Designing a nanobody against Stenotrophomonas TonB

The nanobody covers a patch of the energy transducer TonB made mostly of beta strands, where acidic and basic side chains lie among hydrophobic ones.

Target sequence: MKKYHRHTPLFALMIAGLLPAAAQASADCEVIADSMARHPAAVAELKYPATALAPAHKVKLRVKVAADGTAKEVEVESPHDAEPVRRSARQWRYRCESNQGGTAEWVVPYAAQHCKVDLTSKAHNPPRYPPAAFRDNVQGTVLLALQPQGDGKTARLAYVTQSSGSPLLDDAALAAGKRWQFACGAEFDASEPAQEVPIRFVLN

Starting nanobody: QVQLVESGGGLVQAEGSLRLSCLVSGDTIFLKTLGWYRQAPGKQREFVARIQPFGTTSYADSVRGRFTISKDNSKKTLYLQMGSLQPEDTAVYYCRLLRLDVYWGQGTQVTVSS

Backbone model:
Amino acid sequence: MKKYHRHTPLFALMIAGLLPAAAQASADCEVIADSMARHPAAVAELKYPATALAPAHKVKLRVKVAADGTAKEVEVESPHDAEPVRRSARQWRYRCESNQGGTAEWVVPYAAQHCKVDLTSKAHNPPRYPPAAFRDNVQGTVLLALQPQGDGKTARLAYVTQSSGSPLLDDAALAAGKRWQFACGAEFDASEPAQEVPIRFVLN
Amino acid sequence: QVQLVESGGGLVQAEGSLRLSCLVSGDTIFLKTLGWYRQAPGKQREFVARIQPFGTTSYADSVRGRFTISKDNSKKTLYLQMGSLQPEDTAVYYCRLLRLDVYWGQGTQVTVSS
Repeated sequence: MKKYHRHTPLFALMIAGLLPAAAQASADCEVIADSMARHPAAVAELKYPATALAPAHKVKLRVKVAADGTAKEVEVESPHDAEPVRRSARQWRYRCESNQGGTAEWVVPYAAQHCKVDLTSKAHNPPRYPPAAFRDNVQGTVLLALQPQGDGKTARLAYVTQSSGSPLLDDAALAAGKRWQFACGAEFDASEPAQEVPIRFVLN
Repeated sequence: QVQLVESGGGLVQAEGSLRLSCLVSGDTIFLKTLGWYRQAPGKQREFVARIQPFGTTSYADSVRGRFTISKDNSKKTLYLQMGSLQPEDTAVYYCRLLRLDVYWGQGTQVTVSS
């Protein structure tokens, strides 16, 4: 009788002792570059290199990655609030060498922005179209970088990051930007990033 | 312009050793993700080893314990120390740098005889 349920014991007996342990895969992942492009991490990365001004600090990331390549947890090491970087990193995608997920590391140059150009000051100090450029129908756009001084009000640095192609327009943009003031929060300091301001000279 | 140039490949007997180098020009390798990959004839390119920005290393199961990845930031050079080489390690070895884009070297041939 009774040979009818012998099957499972033989099956269970064979498994545990004979198979070599699978070599442990490293819990290692890396961020996928295209996903970073879709979710940029910092203001400084978006506009110009931080090395054009005072050095930004580095934000160090350790991302715990799920098996499907999504972020489970983003640990951030930064001397300043870096929540925008954490938010971007949560949206990135990761490739892991193990199908169990793992950890990725990344470094972002970052400078928290606490200042902006005071709109009233800008409105009272518009750029002036140079008479010679107006006469000669010279048009263009100047990209100007402005960095506040230690007082948080006046520009410490003002310079052209992208020329219009005309020294007259570039100089006019620079002269206007030097007259503008900043409104800064209480936490601004010497690492405050420059702001990029486009100044368009067009004739109608 | 970022360029990666591998060297140190060659013919070696089984159980032998080689050290591969990858010179990176046009950027620092400090705080970067760097790695080694290999491709045997007729096979897909496969992961060998990686060093993460903060120094964490990882290896494919087939090379763990035999290969060691390292770097010298001042020389802008990534290394792969390969020991206890077997004929199955025969491949073209590529170094790889991850920035906002992925960069590859041209590769160096490693042939393990007998």

Numbering is sequential along each chain, not an antibody scheme. All structures and binding effects are computed estimates that no experiment has tested. Each design makes swaps in the reference, the best nanobody so far, and is compared with it. Swapped residues belong to the binder, and the residues they touch belong to the target.

Design 1. Leu31 in CDR1 rests against Lys58 and Val107, and Leu98 in CDR3 against Glu30 and Trp106. After L31W and L98R, does predicted binding go down? Result: Yes, sharply, and no reliable pose emerges. Both new side chains are larger and may crowd the interface, but their effects cannot be separated.

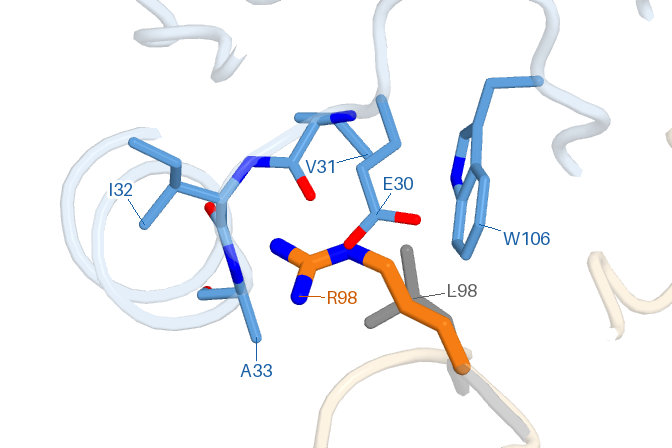
L98R near target Glu30 and Trp106, with the old side chain gray, the new one orange and target residues blue. Dashes in these pictures mark polar contacts in a single prediction; only those that persist from model to model count as bonds in the text.

Design 2. Besides Leu98, CDR3 carries Leu100, which grazes Ala33 and Met36. Evaluate L98H with L100F: is the predicted binder better, worse or equivalent? Result: Much worse, with its placement uncertain. Polar histidine may suit Trp106 less than leucine does, though the added phenylalanine could also be responsible.

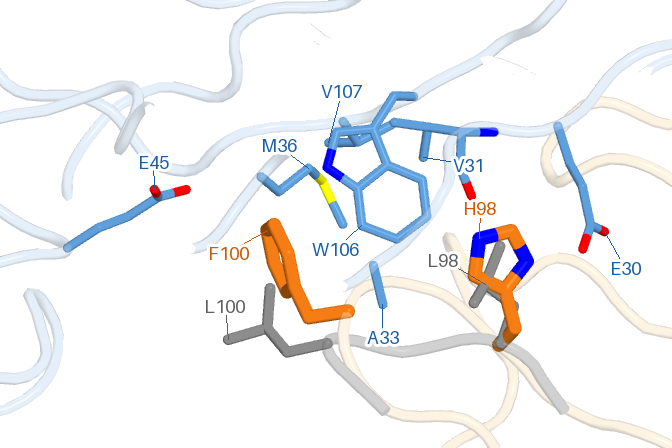
L98H and L100F near target Glu30, Ala33, Met36 and Trp106.

Design 3. In CDR2, Pro53 leans on Glu105, Thr56 hydrogen-bonds to it, and Tyr59 makes no lasting contact. Does the design with P53R, T56V and Y59F gain or lose predicted affinity? Result: It loses heavily and has no dependable pose. Valine lacks threonine's bonding hydroxyl, and removing proline may loosen the loop.

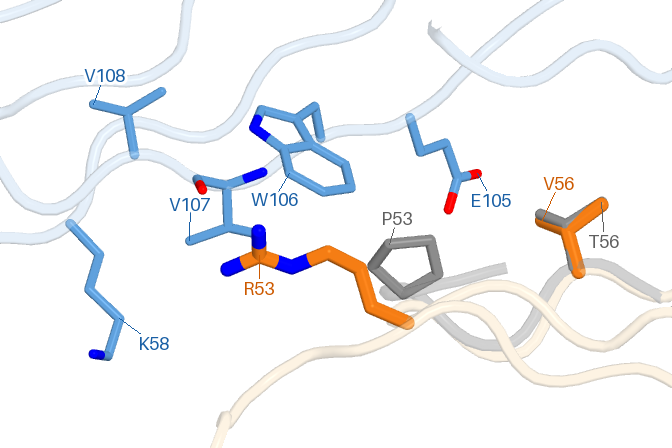
P53R and T56V near target Lys58, Glu105 and Val107.

Design 4. Phe54 in CDR2 lies against Lys60, Glu105 and Val107, and its backbone hydrogen-bonds to Glu105. Is F54L predicted to bind worse than the reference? Result: Yes, worse, and the model cannot place it confidently. Short, branched leucine probably spans this surface less well.

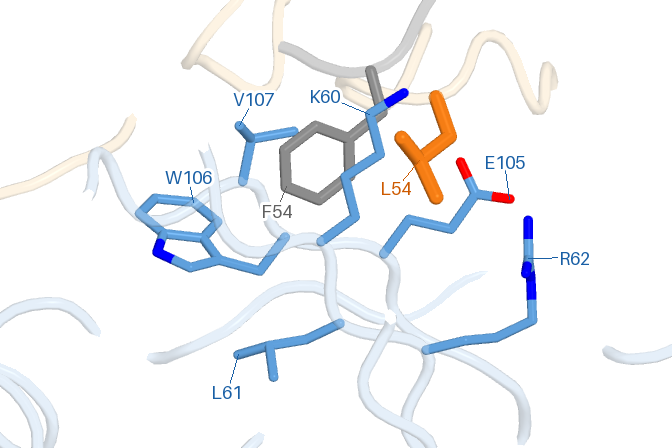
F54L near target Lys60, Glu105 and Val107.

Design 5. Pro53, packed against Glu105, now changes alone. Does P53S lose or gain predicted affinity relative to the reference? Result: It loses a great deal, and no clear pose remains. Proline restricts the backbone, so it probably shapes CDR2 for its several contacts with Glu105.

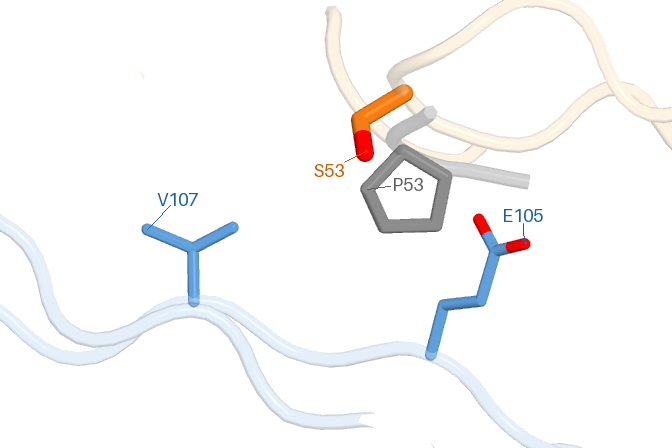
P53S near target Glu105 and Val107.

Design 6. Arg96 in CDR3 forms a salt bridge with Glu30 but sits near the like-charged Arg95, while Leu100 skims Ala33 and Met36. After R96L and L100F, does predicted binding fall? Result: Yes, steeply, with no trustworthy pose. Losing the salt bridge may outweigh any relief from repulsion, although L100F is again a possible cause.

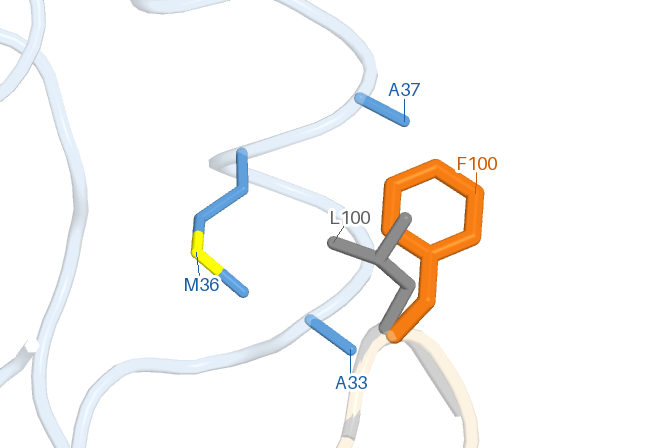
L100F near target Ala33, Met36 and Ala37.

Design 7. Leu31 touches Lys58 and Val107, while Phe54 touches Lys60, Glu105 and Val107. Evaluate L31Y with F54M: better, worse or equivalent in the prediction? Result: Better, and this becomes the reference. The pose shifts, and Tyr31 adds Lys60 to leucine's contacts. Met54 trades Val107 for Arg62 and keeps the rest, including the backbone hydrogen bond. A flat ring and a long, flexible chain plausibly fit the hydrocarbon stems of these basic residues, but neither swap can take sole credit.

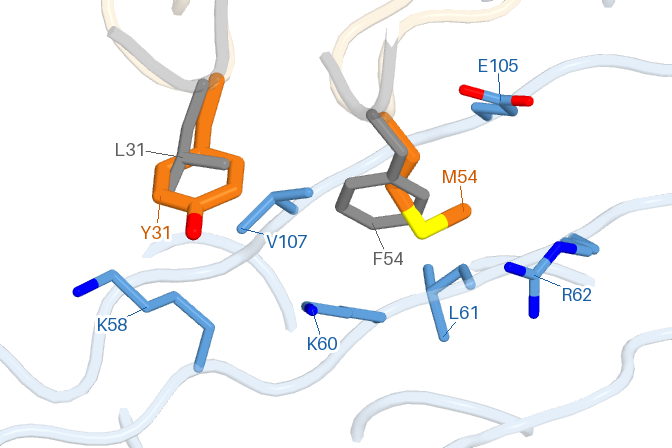
L31Y and F54M near target Lys58, Lys60, Arg62, Glu105 and Val107.

Design 8. Phe30 in CDR1 has no steady contact with the target. Does F30D gain or lose predicted affinity? Result: It gains, and the swap is carried forward. The binder's new Asp30 makes no steady contact either, though Met54 now reaches Val107. The contacts leave the gain largely unexplained.

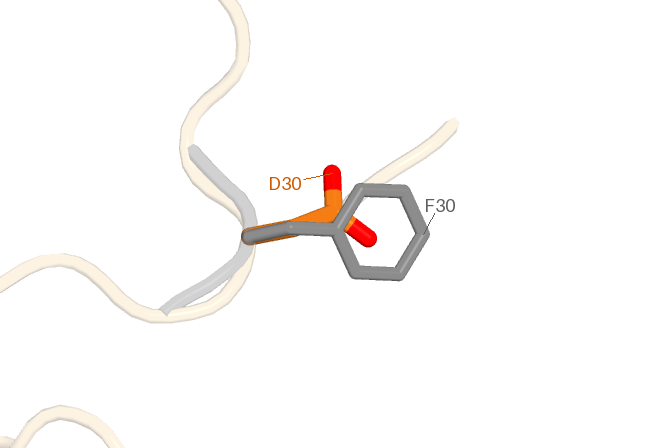
F30D, with no target residue close enough to be drawn.

Design 9. In this reference, Leu100 only brushes Ala33. Is L100D predicted to bind worse? Result: Yes, far worse. The pose shifts, and Asp100 lightly touches the target's Asp34. Repulsion from an already acidic region is a likely reason.

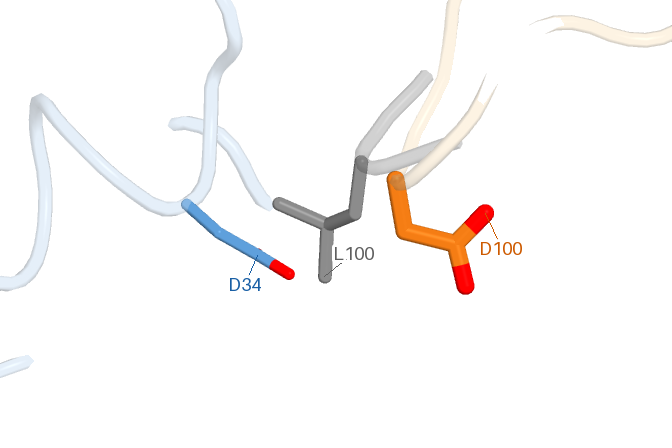
L100D near target Asp34.

Design 10. Ser58 in CDR2 rests on and hydrogen-bonds to Asp28, Leu98 meets Glu30 and Trp106, and Val102 in CDR3 has no regular partner. Do S58N, L98T and V102S together lose or gain predicted affinity? Result: They lose substantially, leaving the pose unresolved. Asparagine may be too large for serine's spot, or threonine may offer Trp106 too little hydrophobic surface.

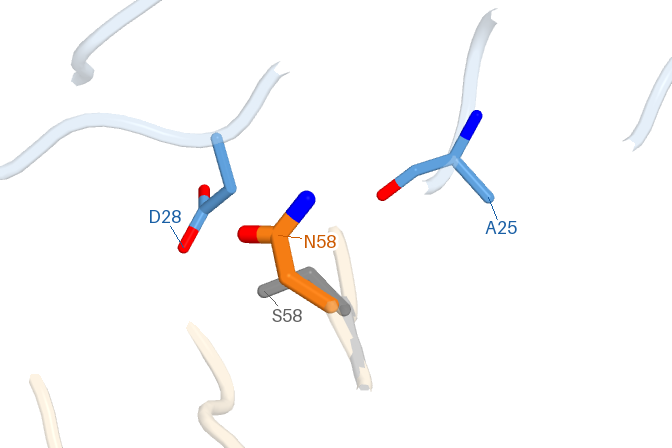
S58N near target Ala25 and Asp28.

Design 11. Thr28 in CDR1 makes no steady contact, Gly55 in CDR2 grazes Glu105, and Leu98 lies on Glu30 and Trp106. After T28N, G55T and L98F, does predicted binding go down? Result: Yes, by a wide margin, without a credible pose. Threonine could strain a turn that needs glycine, or phenylalanine could overfill leucine's space.

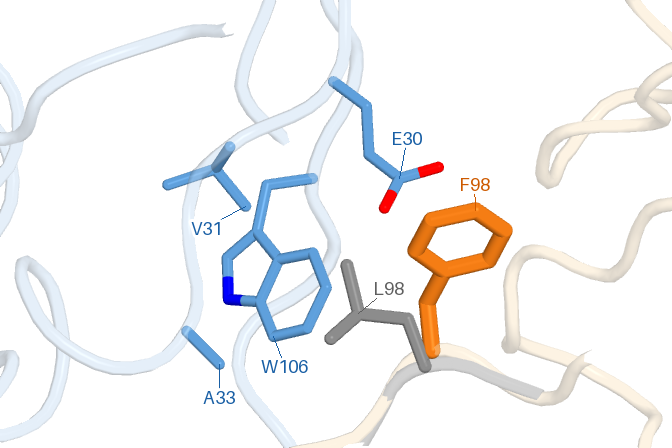
L98F near target Glu30, Val31, Ala33 and Trp106.

Design 12. In CDR1, Thr28 has no steady partner and Thr33 packs against Glu30, while Leu100 in CDR3 brushes Ala33. Evaluate T28D, T33N and L100N: is the predicted binder better, worse or equivalent? Result: Better, and all three swaps enter the reference. Asn33 hydrogen-bonds to Glu30, the binder's Asp28 makes no steady contact, and Asn100 still just brushes Ala33. Elsewhere, Tyr31's contact with Lys60 and Arg96's closeness to Arg95 reappear. An amide donating to a carboxylate is a plausible source of the gain, but T33N is not tested alone.

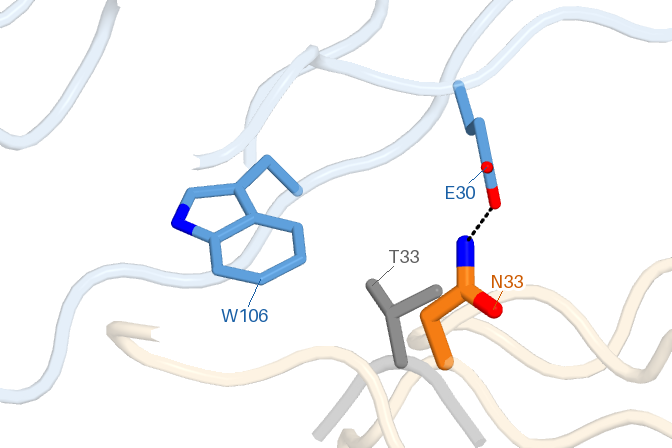
T33N near target Glu30 and Trp106.

Design 13. Tyr59 has no steady contact, Arg96 pairs with Glu30 near Arg95, and Leu98 now touches Glu30, Val31 and Trp106. Does the design with Y59W, R96F and L98V gain or lose predicted affinity? Result: It loses greatly, and no convincing pose is found. Phenylalanine cannot form the salt bridge and valine has less reach than leucine, so either may contribute.

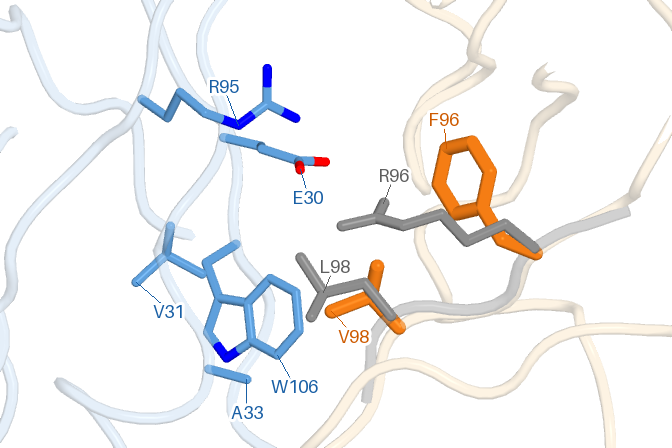
R96F and L98V near target Glu30, Val31, Arg95 and Trp106.

Design 14. Arg50 in CDR2 forms salt bridges with the target's Asp28, Glu30 and Glu97. Is R50K predicted to bind worse than the reference? Result: Yes, worse. Lys50 keeps only the Glu30 bridge and merely rests against Asp28, while Asn33 loses its hydrogen bond. Arginine's broad guanidinium group probably serves several carboxylates at once, as lysine's single amine cannot.

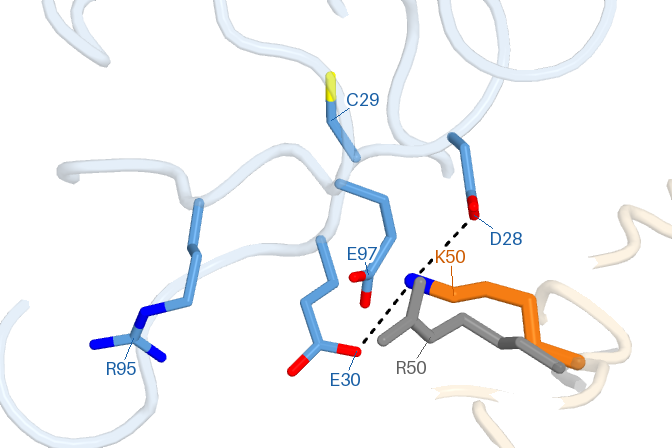
R50K near target Asp28, Glu30 and Glu97.

Design 15. Asn33 hydrogen-bonds to Glu30, and Ser58 to the target's Asp28. Do N33D and S58T together lose or gain predicted affinity? Result: They lose a lot, and the pose becomes uncertain. Aspartate puts a negative charge beside Glu30, a likely clash, though threonine's extra methyl may also interfere.

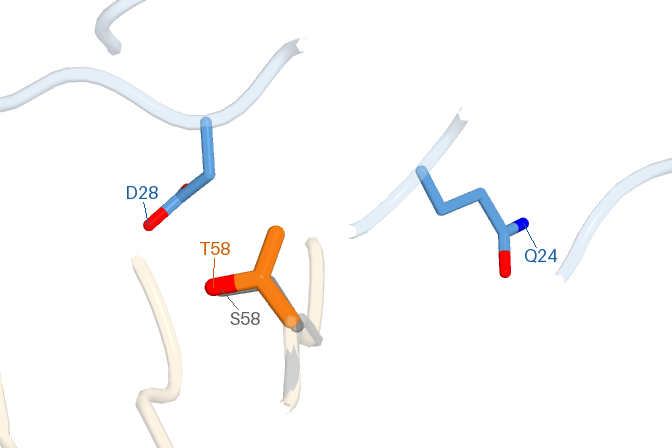
S58T near target Gln24 and Asp28.

Design 16. Tyr31 lies across Lys58, Lys60 and Val107. After Y31M, does predicted binding go down? Result: Yes, severely. The nanobody adopts a different pose, in which Met31 has no steady contact. Flexible methionine apparently cannot hold this patch as tyrosine does, or as leucine did in the starting design.

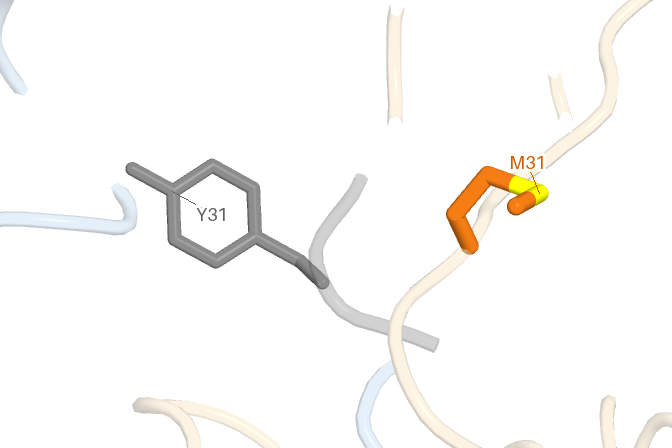
Y31M, with no target residue close enough to be drawn.

Design 12 is the best overall, carrying T28D, F30D, L31Y, T33N, F54M and L100N. It is predicted to bind far better than the starting nanobody, with a confidently modelled interface.

Final nanobody: QVQLVESGGGLVQAEGSLRLSCLVSGDDIDYKNLGWYRQAPGKQREFVARIQPMGTTSYADSVRGRFTISKDNSKKTLYLQMGSLQPEDTAVYYCRLLRNDVYWGQGTQVTVSS

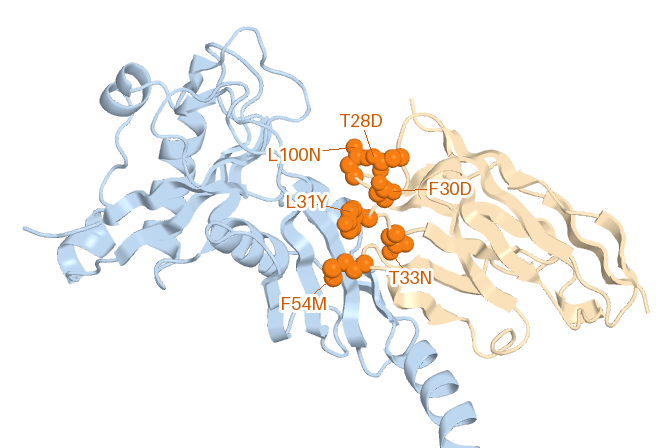
The final complex, with the target pale blue, the binder pale orange and side chains that differ from the start as orange spheres.

The predictions favor positive charge and hydrogen-bond donors facing the target's acidic cluster of Asp28, Glu30 and Glu97. On the binder, Arg50 bridges all three, Arg96 and Asn33 engage Glu30, and Gln52 and Ser58 bond to Asp28. Binder Pro53 and Thr56 hold target Glu105, while framework Phe47 rests on Glu97.

Next to this network, the models favor close packing: binder Tyr31 and Met54 over the target's Lys58, Lys60, Arg62 and Val107, and binder Leu98 against target Val31 and Trp106. Every design replacing Leu98 or Arg96 fares much worse, though always alongside other swaps.

Single swaps give the clearest predicted warnings: avoid lysine at binder position 50, serine at 53, leucine at 54, methionine at 31 and aspartate at 100. Negative charge appears acceptable at binder positions 28 and 30, away from the contact surface, but is best kept from the target's own acidic residues.